Q: The target is an AraC-type DNA-binding domain-containing protein from Pseudomonas.

Target sequence: MDIAMTQVPQYPCSICKTMDGIKQQTAVSGGLTLWRERLAKQLILEKLGENIEVSELARACALSRSYFSRAFKRSTGLSPQEWIRCQRIARAKCLIQHTDMTLTQISHECGFCDQSHFSHIFSRTEGINPFTWRGHALKNTDNSKVFAASGF

Starting nanobody: DVQLVESGGGLVQPGGSLRLSCAASGFTFSTAVLGWFRQAPGKEREFIGAIAISVGLTYYEVSEKGRFTISRDNSKNTLYLQMNSLRPEDTAVYYCAAPRMRESDRGFHYWGQGTLVTVSS

Folding the sequences together gives this model.
């Protein structure tokens, strides 16, 4: 069991936020029903470290691939592949912050085909490469007392 | 040719347990999505939860809070609903259902005949 996965934030990454057109807690017209949306998201999160086929997600929802993709985007604001990418990056950030794993280990744990691909996607998502981000995360860990002292 | 046949209903005392079965035929069970519903006297049909058979992942309506468990046996093409800590409010006809395998998210199309569960002292 992967403990880091249970602590991965569910909020979209920075790119996902800018692509998030409509955010609601109820079913969206032309989107997935709430039960299909939750099943799809559960399956994605369970398989983040593996190759995920959009056709498999659609089948698990008893929908055609084309309908599933459109409905998923309507419901979440992101294509299935974009949503998966955001979750993988969120999991990677959690692993960087809470483990001693190398970036190579993290890339494989999060389902990227290699560290080069991971670094590319991470940089597009976060604006800096994961090595530099790790350095900032270590500083942010040291600054956790600052957030508590500021009284949010 | 799609057929869904529920069984296992009956009379049970409050606090008891019951396992319902749904025998399925006429479609590929191993890749299906199936759901459980119930209808109490005088009430609208209520969604209990669903399972994606291929991966065994389940969704439950929040109000059931872990008293009900959906499972399946692929070798028997059978869906189960395990109900624990039963209360008089659980008295209903219980149905299994399957969606149409089409390009439409229209919910569930195929229904069984239902099995009656009565919870009373």

A: All structures and outcomes here are computer predictions, with nothing measured in a lab.

Q: Numbering each chain sequentially, what does Arg102Trp in the binder's CDR3 do?

A: Predicted affinity is higher, making this the best design so far. Arginine only grazes the target's Ala62, Leu63 and Ser64. Tryptophan rests against target Arg59, Ala62 and Leu63, and its backbone hydrogen-bonds to that of Ala62. Binder Asp105 also gains hydrogen bonds to target Thr33 and Tyr67, suggesting a better-seated loop.

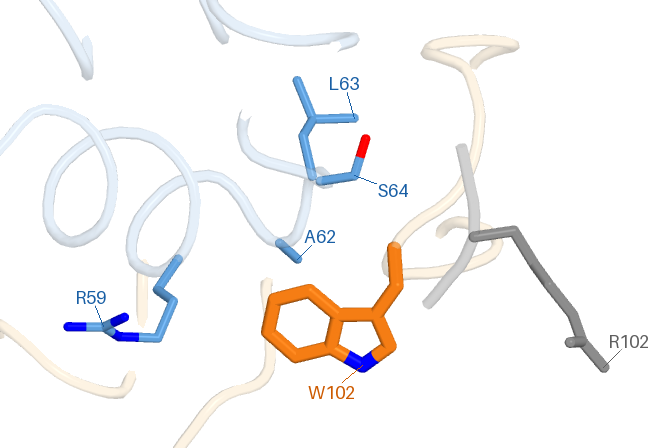
Arg102Trp, with the old side chain gray, the new one orange, and target Arg59, Ala62, Leu63 and Ser64 blue. These views use one predicted model apiece and draw its polar contacts as dashes; only those that persist from model to model count as bonds in the text.

Q: What about Trp102Gly at the same position?

A: This mutant outperforms the tryptophan version in silico and is carried forward. The ring's contacts go, the binder shifts, and Gly102 bonds backbone to backbone with target Ser64. Binder Pro99 and Arg106 gain contacts with target Ala62 and Arg36, respectively. Backbone fit may matter more here than bulk.

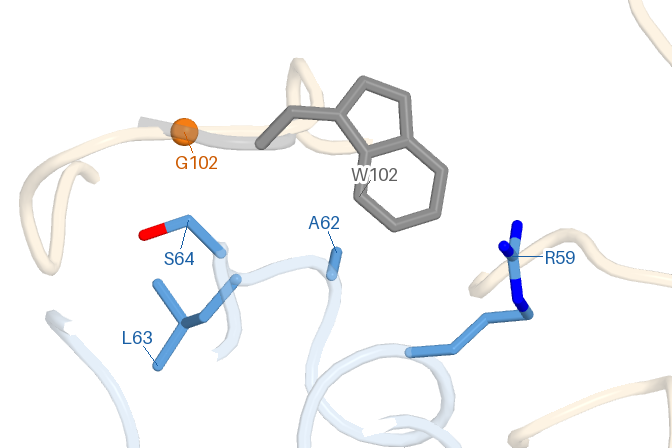
Trp102Gly beside target Arg59, Ala62, Leu63 and Ser64.

Q: How does Pro99Ala, also in CDR3, fare?

A: It is expected to be a weaker binder, so proline stays. Proline lies against target Ala62, whereas alanine meets target Trp35. Despite some new contacts, binder Val33, Ala50 and Val55 each lose one, so proline's rigidity may help position the wider interface.

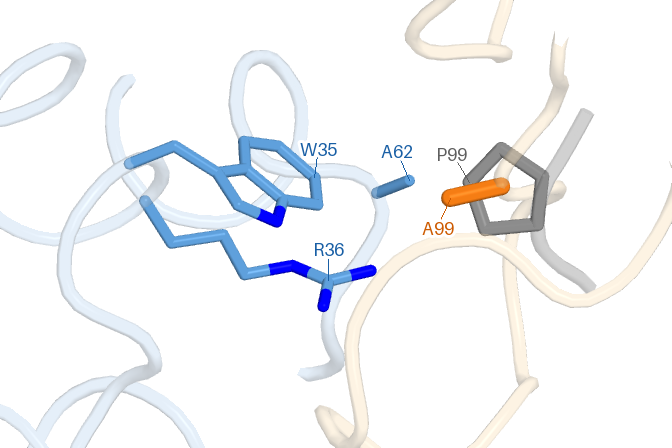
Pro99Ala with target Trp35, Arg36 and Ala62.

Q: And reversing the neighboring charge with Arg100Glu?

A: Predicted affinity is lower, and arginine is kept. Both side chains merely brush target Ala62, with glutamate also grazing target Arg36. These contacts don't explain the drop.

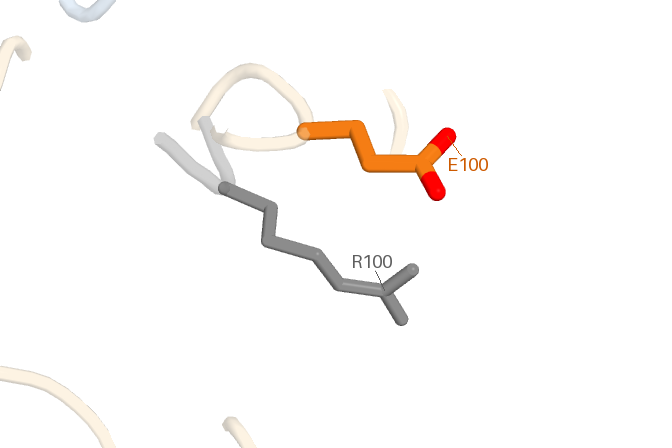
Arg100Glu, with no target residue close enough to draw.

Q: What happens with Phe108Ile in CDR3?

A: The mutant is far less likely to bind, by the model, and is dropped. Phe108 sits against Trp35 on a target helix, and a shorter, branched side chain may be a poor substitute for its ring. No reliable binding arrangement emerges, so the new contacts are unknown.

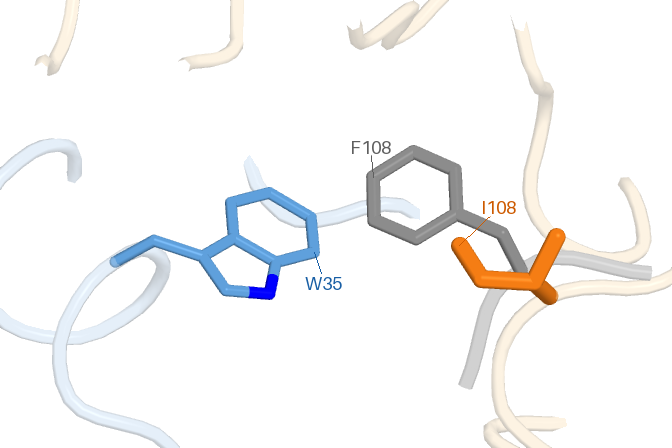
Phe108Ile laid onto the earlier design's pose, with target Trp35.

Q: What does Met101Thr + Glu103Leu + Asp105Gly do to that loop?

A: It underperforms badly in silico and is discarded. Beforehand, binder Met101 contacts target Ala62 and Leu63, while binder Glu103 skims target Ser64 and Tyr67. Binder Asp105 forms a salt bridge with target Arg36 and hydrogen bonds with target Thr33 and Tyr67. The model cannot place the mutant confidently, and no single mutation can be blamed.

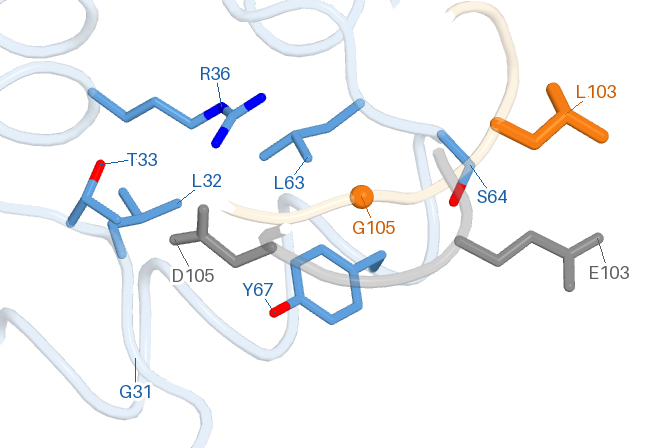
Asp105Gly and Glu103Leu near target Thr33, Arg36, Ser64 and Tyr67.

Q: What about Asp105Leu alone?

A: Predicted affinity is much lower, so aspartate stays. The salt bridge and the contacts with target Thr33 and Tyr67 vanish, leaving a hydrogen bond from leucine's backbone to target Arg36. A bulky hydrophobic group probably suits this polar spot poorly.

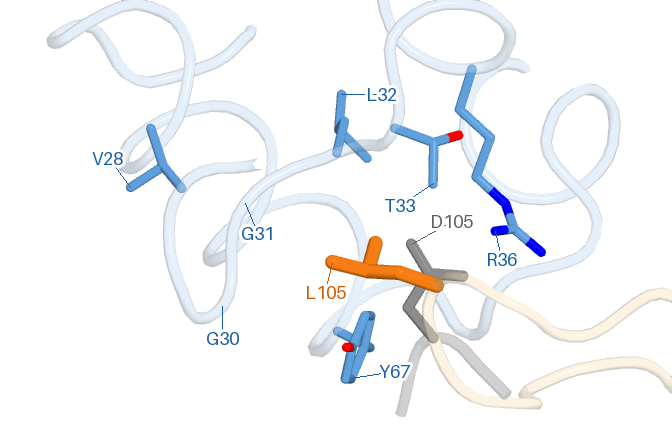
Asp105Leu among target residues including Thr33, Arg36 and Tyr67.

Q: How does Ala52Phe + Ser104Gly + Asp105Gly compare?

A: It is expected to be a far weaker binder and is set aside. In the best design so far, Ala52 in CDR2 touches target Ala60, and Ser104 in CDR3 touches target Tyr67. Phenylalanine might crowd its site, while the glycines might loosen CDR3 as well as removing Asp105's salt bridge. The mutant has no dependable modelled pose, and these causes cannot be separated.

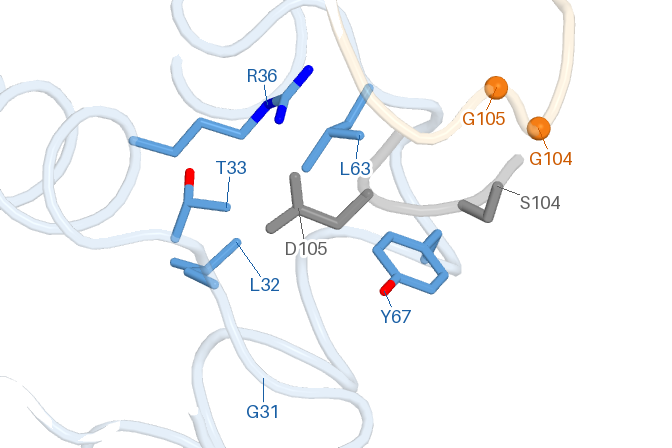
Asp105Gly and Ser104Gly laid onto the earlier design's pose, near target Thr33, Arg36 and Tyr67.

Q: And Ala52Ser + Leu57Tyr + Ser104Glu?

A: This one underperforms in silico and is not kept. Ser52 adds a hydrogen bond to target Ala60's backbone. In CDR2, Leu57 contacts target Gln42 and Leu43, whereas tyrosine contacts target Leu39, Leu43 and Glu46, hydrogen-bonding to the last. Position 104 stays against target Tyr67. However, binder Val55 and Tyr59 lose target Leu43 and Leu39, respectively, which may outweigh the added bonds.

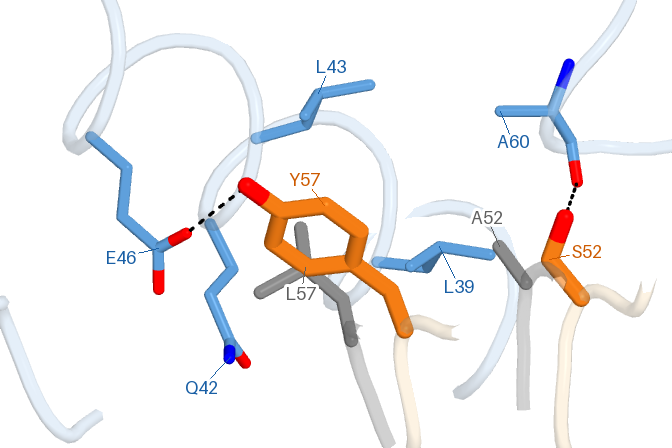
Leu57Tyr and Ala52Ser with target Leu39, Gln42, Leu43, Glu46 and Ala60.

Q: What comes of Thr58Val + Met101Phe + Ser104Glu?

A: It is expected to be a stronger binder and becomes the best design so far. Each position keeps its target partners: 58 grazes Leu39 and Gln42, 101 lies against Ala62 and Leu63, and 104 against Tyr67. Binder Thr31 and Val33 pick up target Arg59 and Cys61, respectively, while binder Pro99 leaves target Ala62. Phenylalanine may cover its nonpolar patch better, but no mutant isolates its contribution.

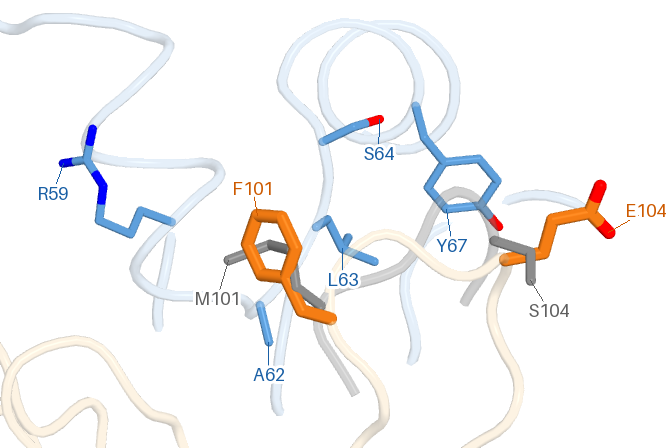
Met101Phe and Ser104Glu with target Arg59, Ala62, Leu63, Ser64 and Tyr67.

Q: What does Arg100Glu do on this background?

A: Predicted affinity is about the same, and arginine remains. Either residue only skims target Ala62, so the earlier penalty seems to depend on the surrounding sequence.

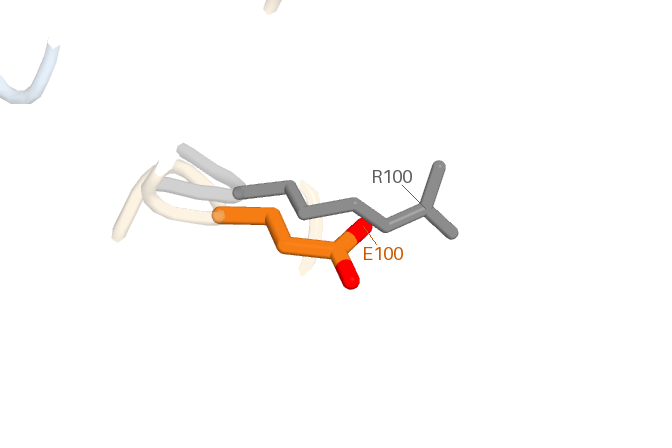
Arg100Glu, with no target residue near enough to show.

Q: How about Ser54Ala in CDR2?

A: The mutant is less likely to bind, by the model, so serine stays. Neither residue touches the target consistently. Binder Thr31 loses target Arg59, which hints at an indirect effect on loop shape.

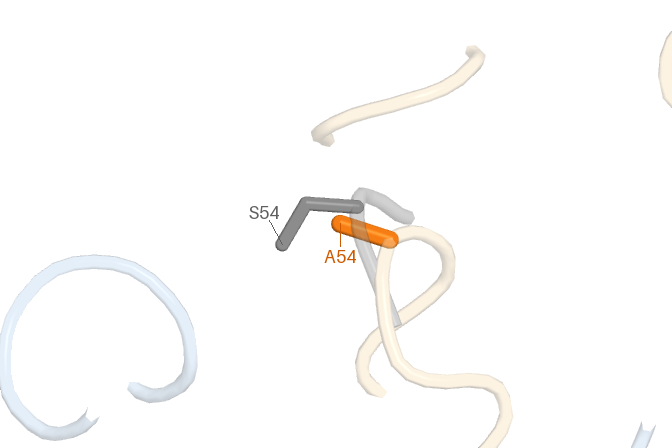
Ser54Ala, with no target residue within drawing range.

Q: And Val33Trp in CDR1?

A: Predicted affinity is far lower, and valine is retained. It nestles among target Trp35, Cys61 and Ala62, where there is probably no room for tryptophan. The model finds no convincing placement for the mutant.

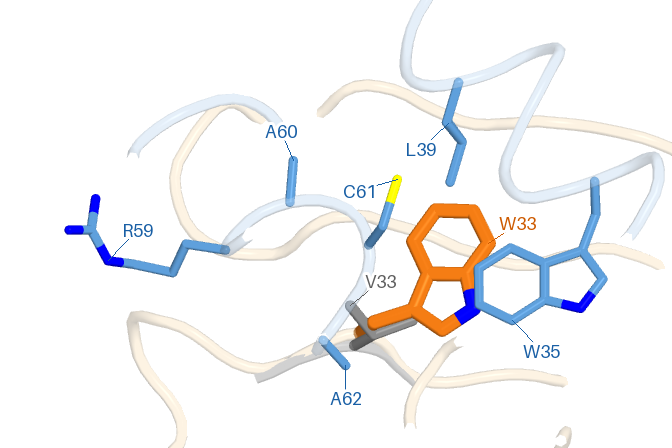
Val33Trp laid onto the earlier design's pose, near target Trp35, Cys61 and Ala62.

Q: What does Arg100Leu do?

A: It performs about equally in silico and is not adopted. Like arginine, leucine hardly reaches target Ala62, so its hydrophobic surface probably has little to bury against.

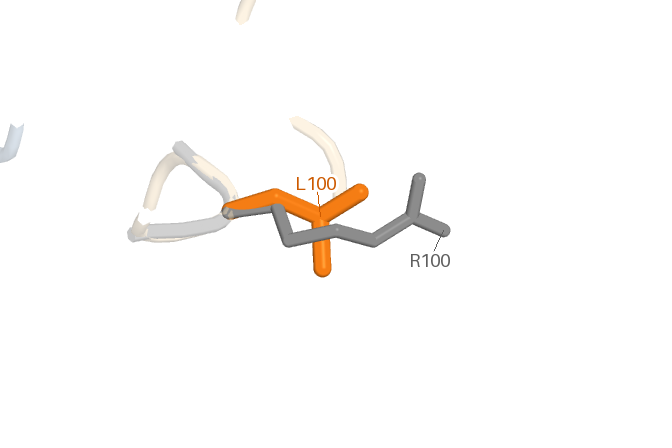
Arg100Leu, with no target residue close enough to appear.

Q: What about Thr31Asp in CDR1?

A: Expected binding is essentially unchanged, so threonine stays. Both residues lean on target Arg59, and the added negative charge forms no modelled salt bridge with it.

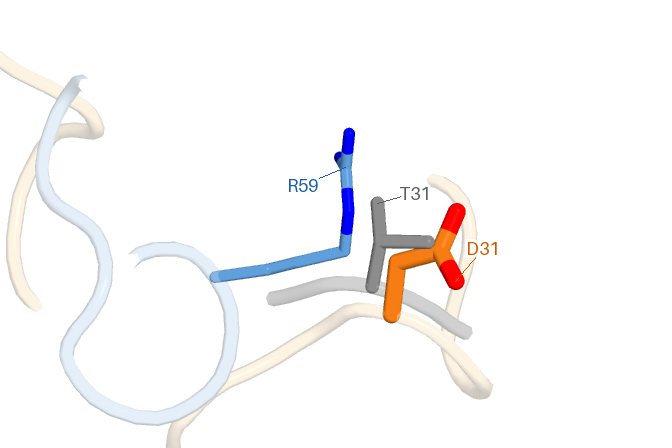
Thr31Asp beside target Arg59.

Q: How does Phe108Leu fare?

A: It underperforms by a wide margin in silico and is dropped. Leucine still touches target Trp35, but binder Tyr59 loses that residue and binder Thr31 loses target Arg59. A new salt bridge from binder Glu61 to target Arg38 does not compensate. Hydrophobicity alone seems insufficient at 108.

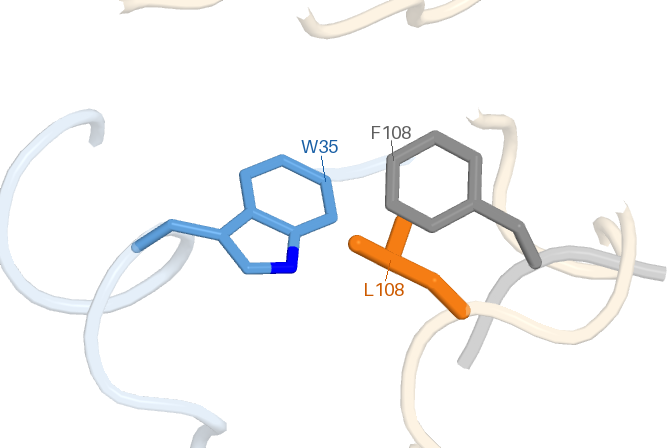
Phe108Leu beside target Trp35.

Q: And Phe108Ser?

A: This mutant is expected to be a much weaker binder, so phenylalanine stays. Serine makes no lasting target contact, and the binder shifts. Its Phe37 now meets target Trp35, while its Val33 loses target Trp35 and Ala62. The ring at 108 may help hold the binder's orientation.

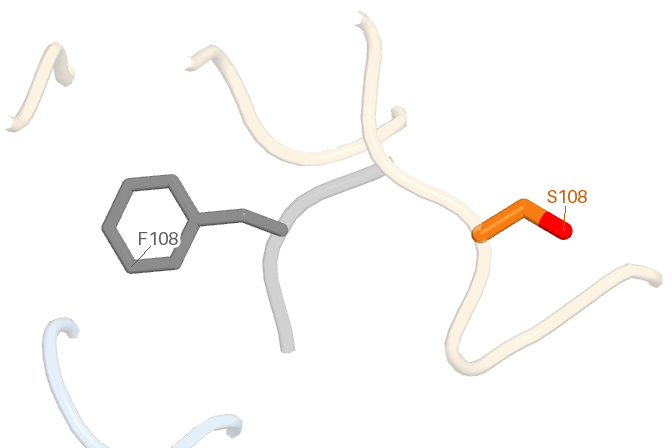
Phe108Ser with the old binder laid onto the new pose and no target residue close enough to draw.

Q: What happens with Asp105Ser?

A: It is about as likely to bind, by the model, and aspartate is kept. The salt bridge to target Arg36 and contacts with target Thr33 and Tyr67 give way to a bond from serine's backbone to Arg36. Leucine makes that bond too, yet fares far worse on the earlier background, so small size or polarity may matter more than charge.

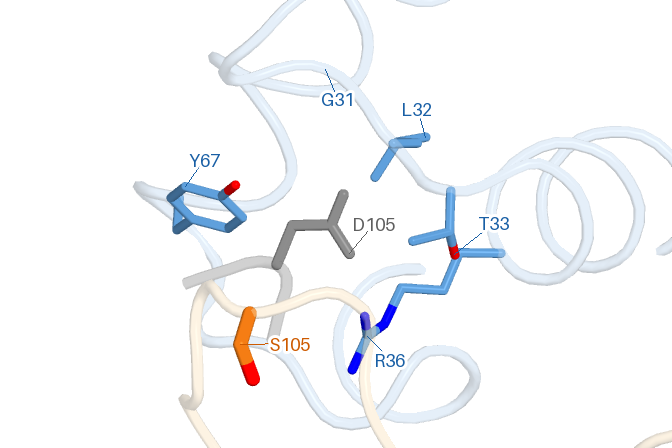
Asp105Ser with target Gly31, Leu32, Thr33, Arg36 and Tyr67.

Q: Which design is best overall?

A: The one carrying Thr58Val + Met101Phe + Arg102Gly + Ser104Glu. Its predicted affinity is far higher than the starting design's, though confidence in its modelled interface is moderate.

Final sequence: DVQLVESGGGLVQPGGSLRLSCAASGFTFSTAVLGWFRQAPGKEREFIGAIAISVGLVYYEVSEKGRFTISRDNSKNTLYLQMNSLRPEDTAVYYCAAPRFGEEDRGFHYWGQGTLVTVSS

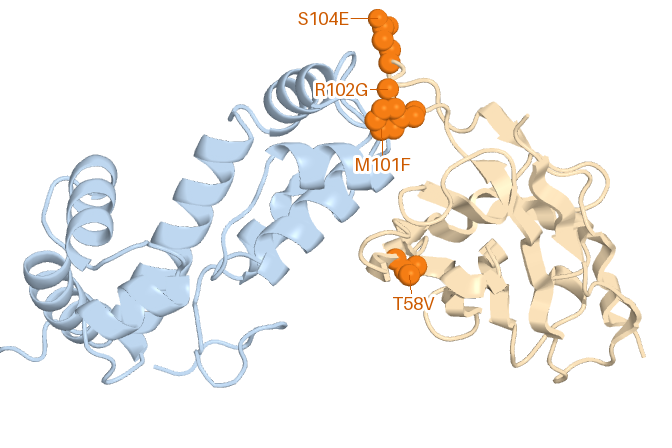
The final complex, with the target pale blue, the binder pale orange and side chains that differ from the start as orange spheres.

Q: What does this target want from a binder?

A: The predictions favor surrounding target Trp35 with binder Val33, Phe47, Ala50, Tyr59 and Phe108, keeping an aromatic ring at 108 and a compact side chain at 33. Binder Val55, Leu57 and Tyr59 extend this largely hydrophobic surface over target Leu39 and Leu43.

In CDR3, they favor proline at 99 and glycine at 102, whose backbone pairs with target Ala62 in the final design. The favored combination also sets hydrophobic Phe101 against target Ala62 and Leu63, and Glu104 against target Tyr67. Binder position 105 appears to need a small polar residue near target Arg36.

The changes to avoid, by the model, are bulk at binder position 33, leucine at 105, alanine at 54 or 99, and loss of the ring at 108. Added hydrogen bonds or salt bridges bring no predicted gain in the mutants that gain them at 52, 57 or 61 while losing existing packing.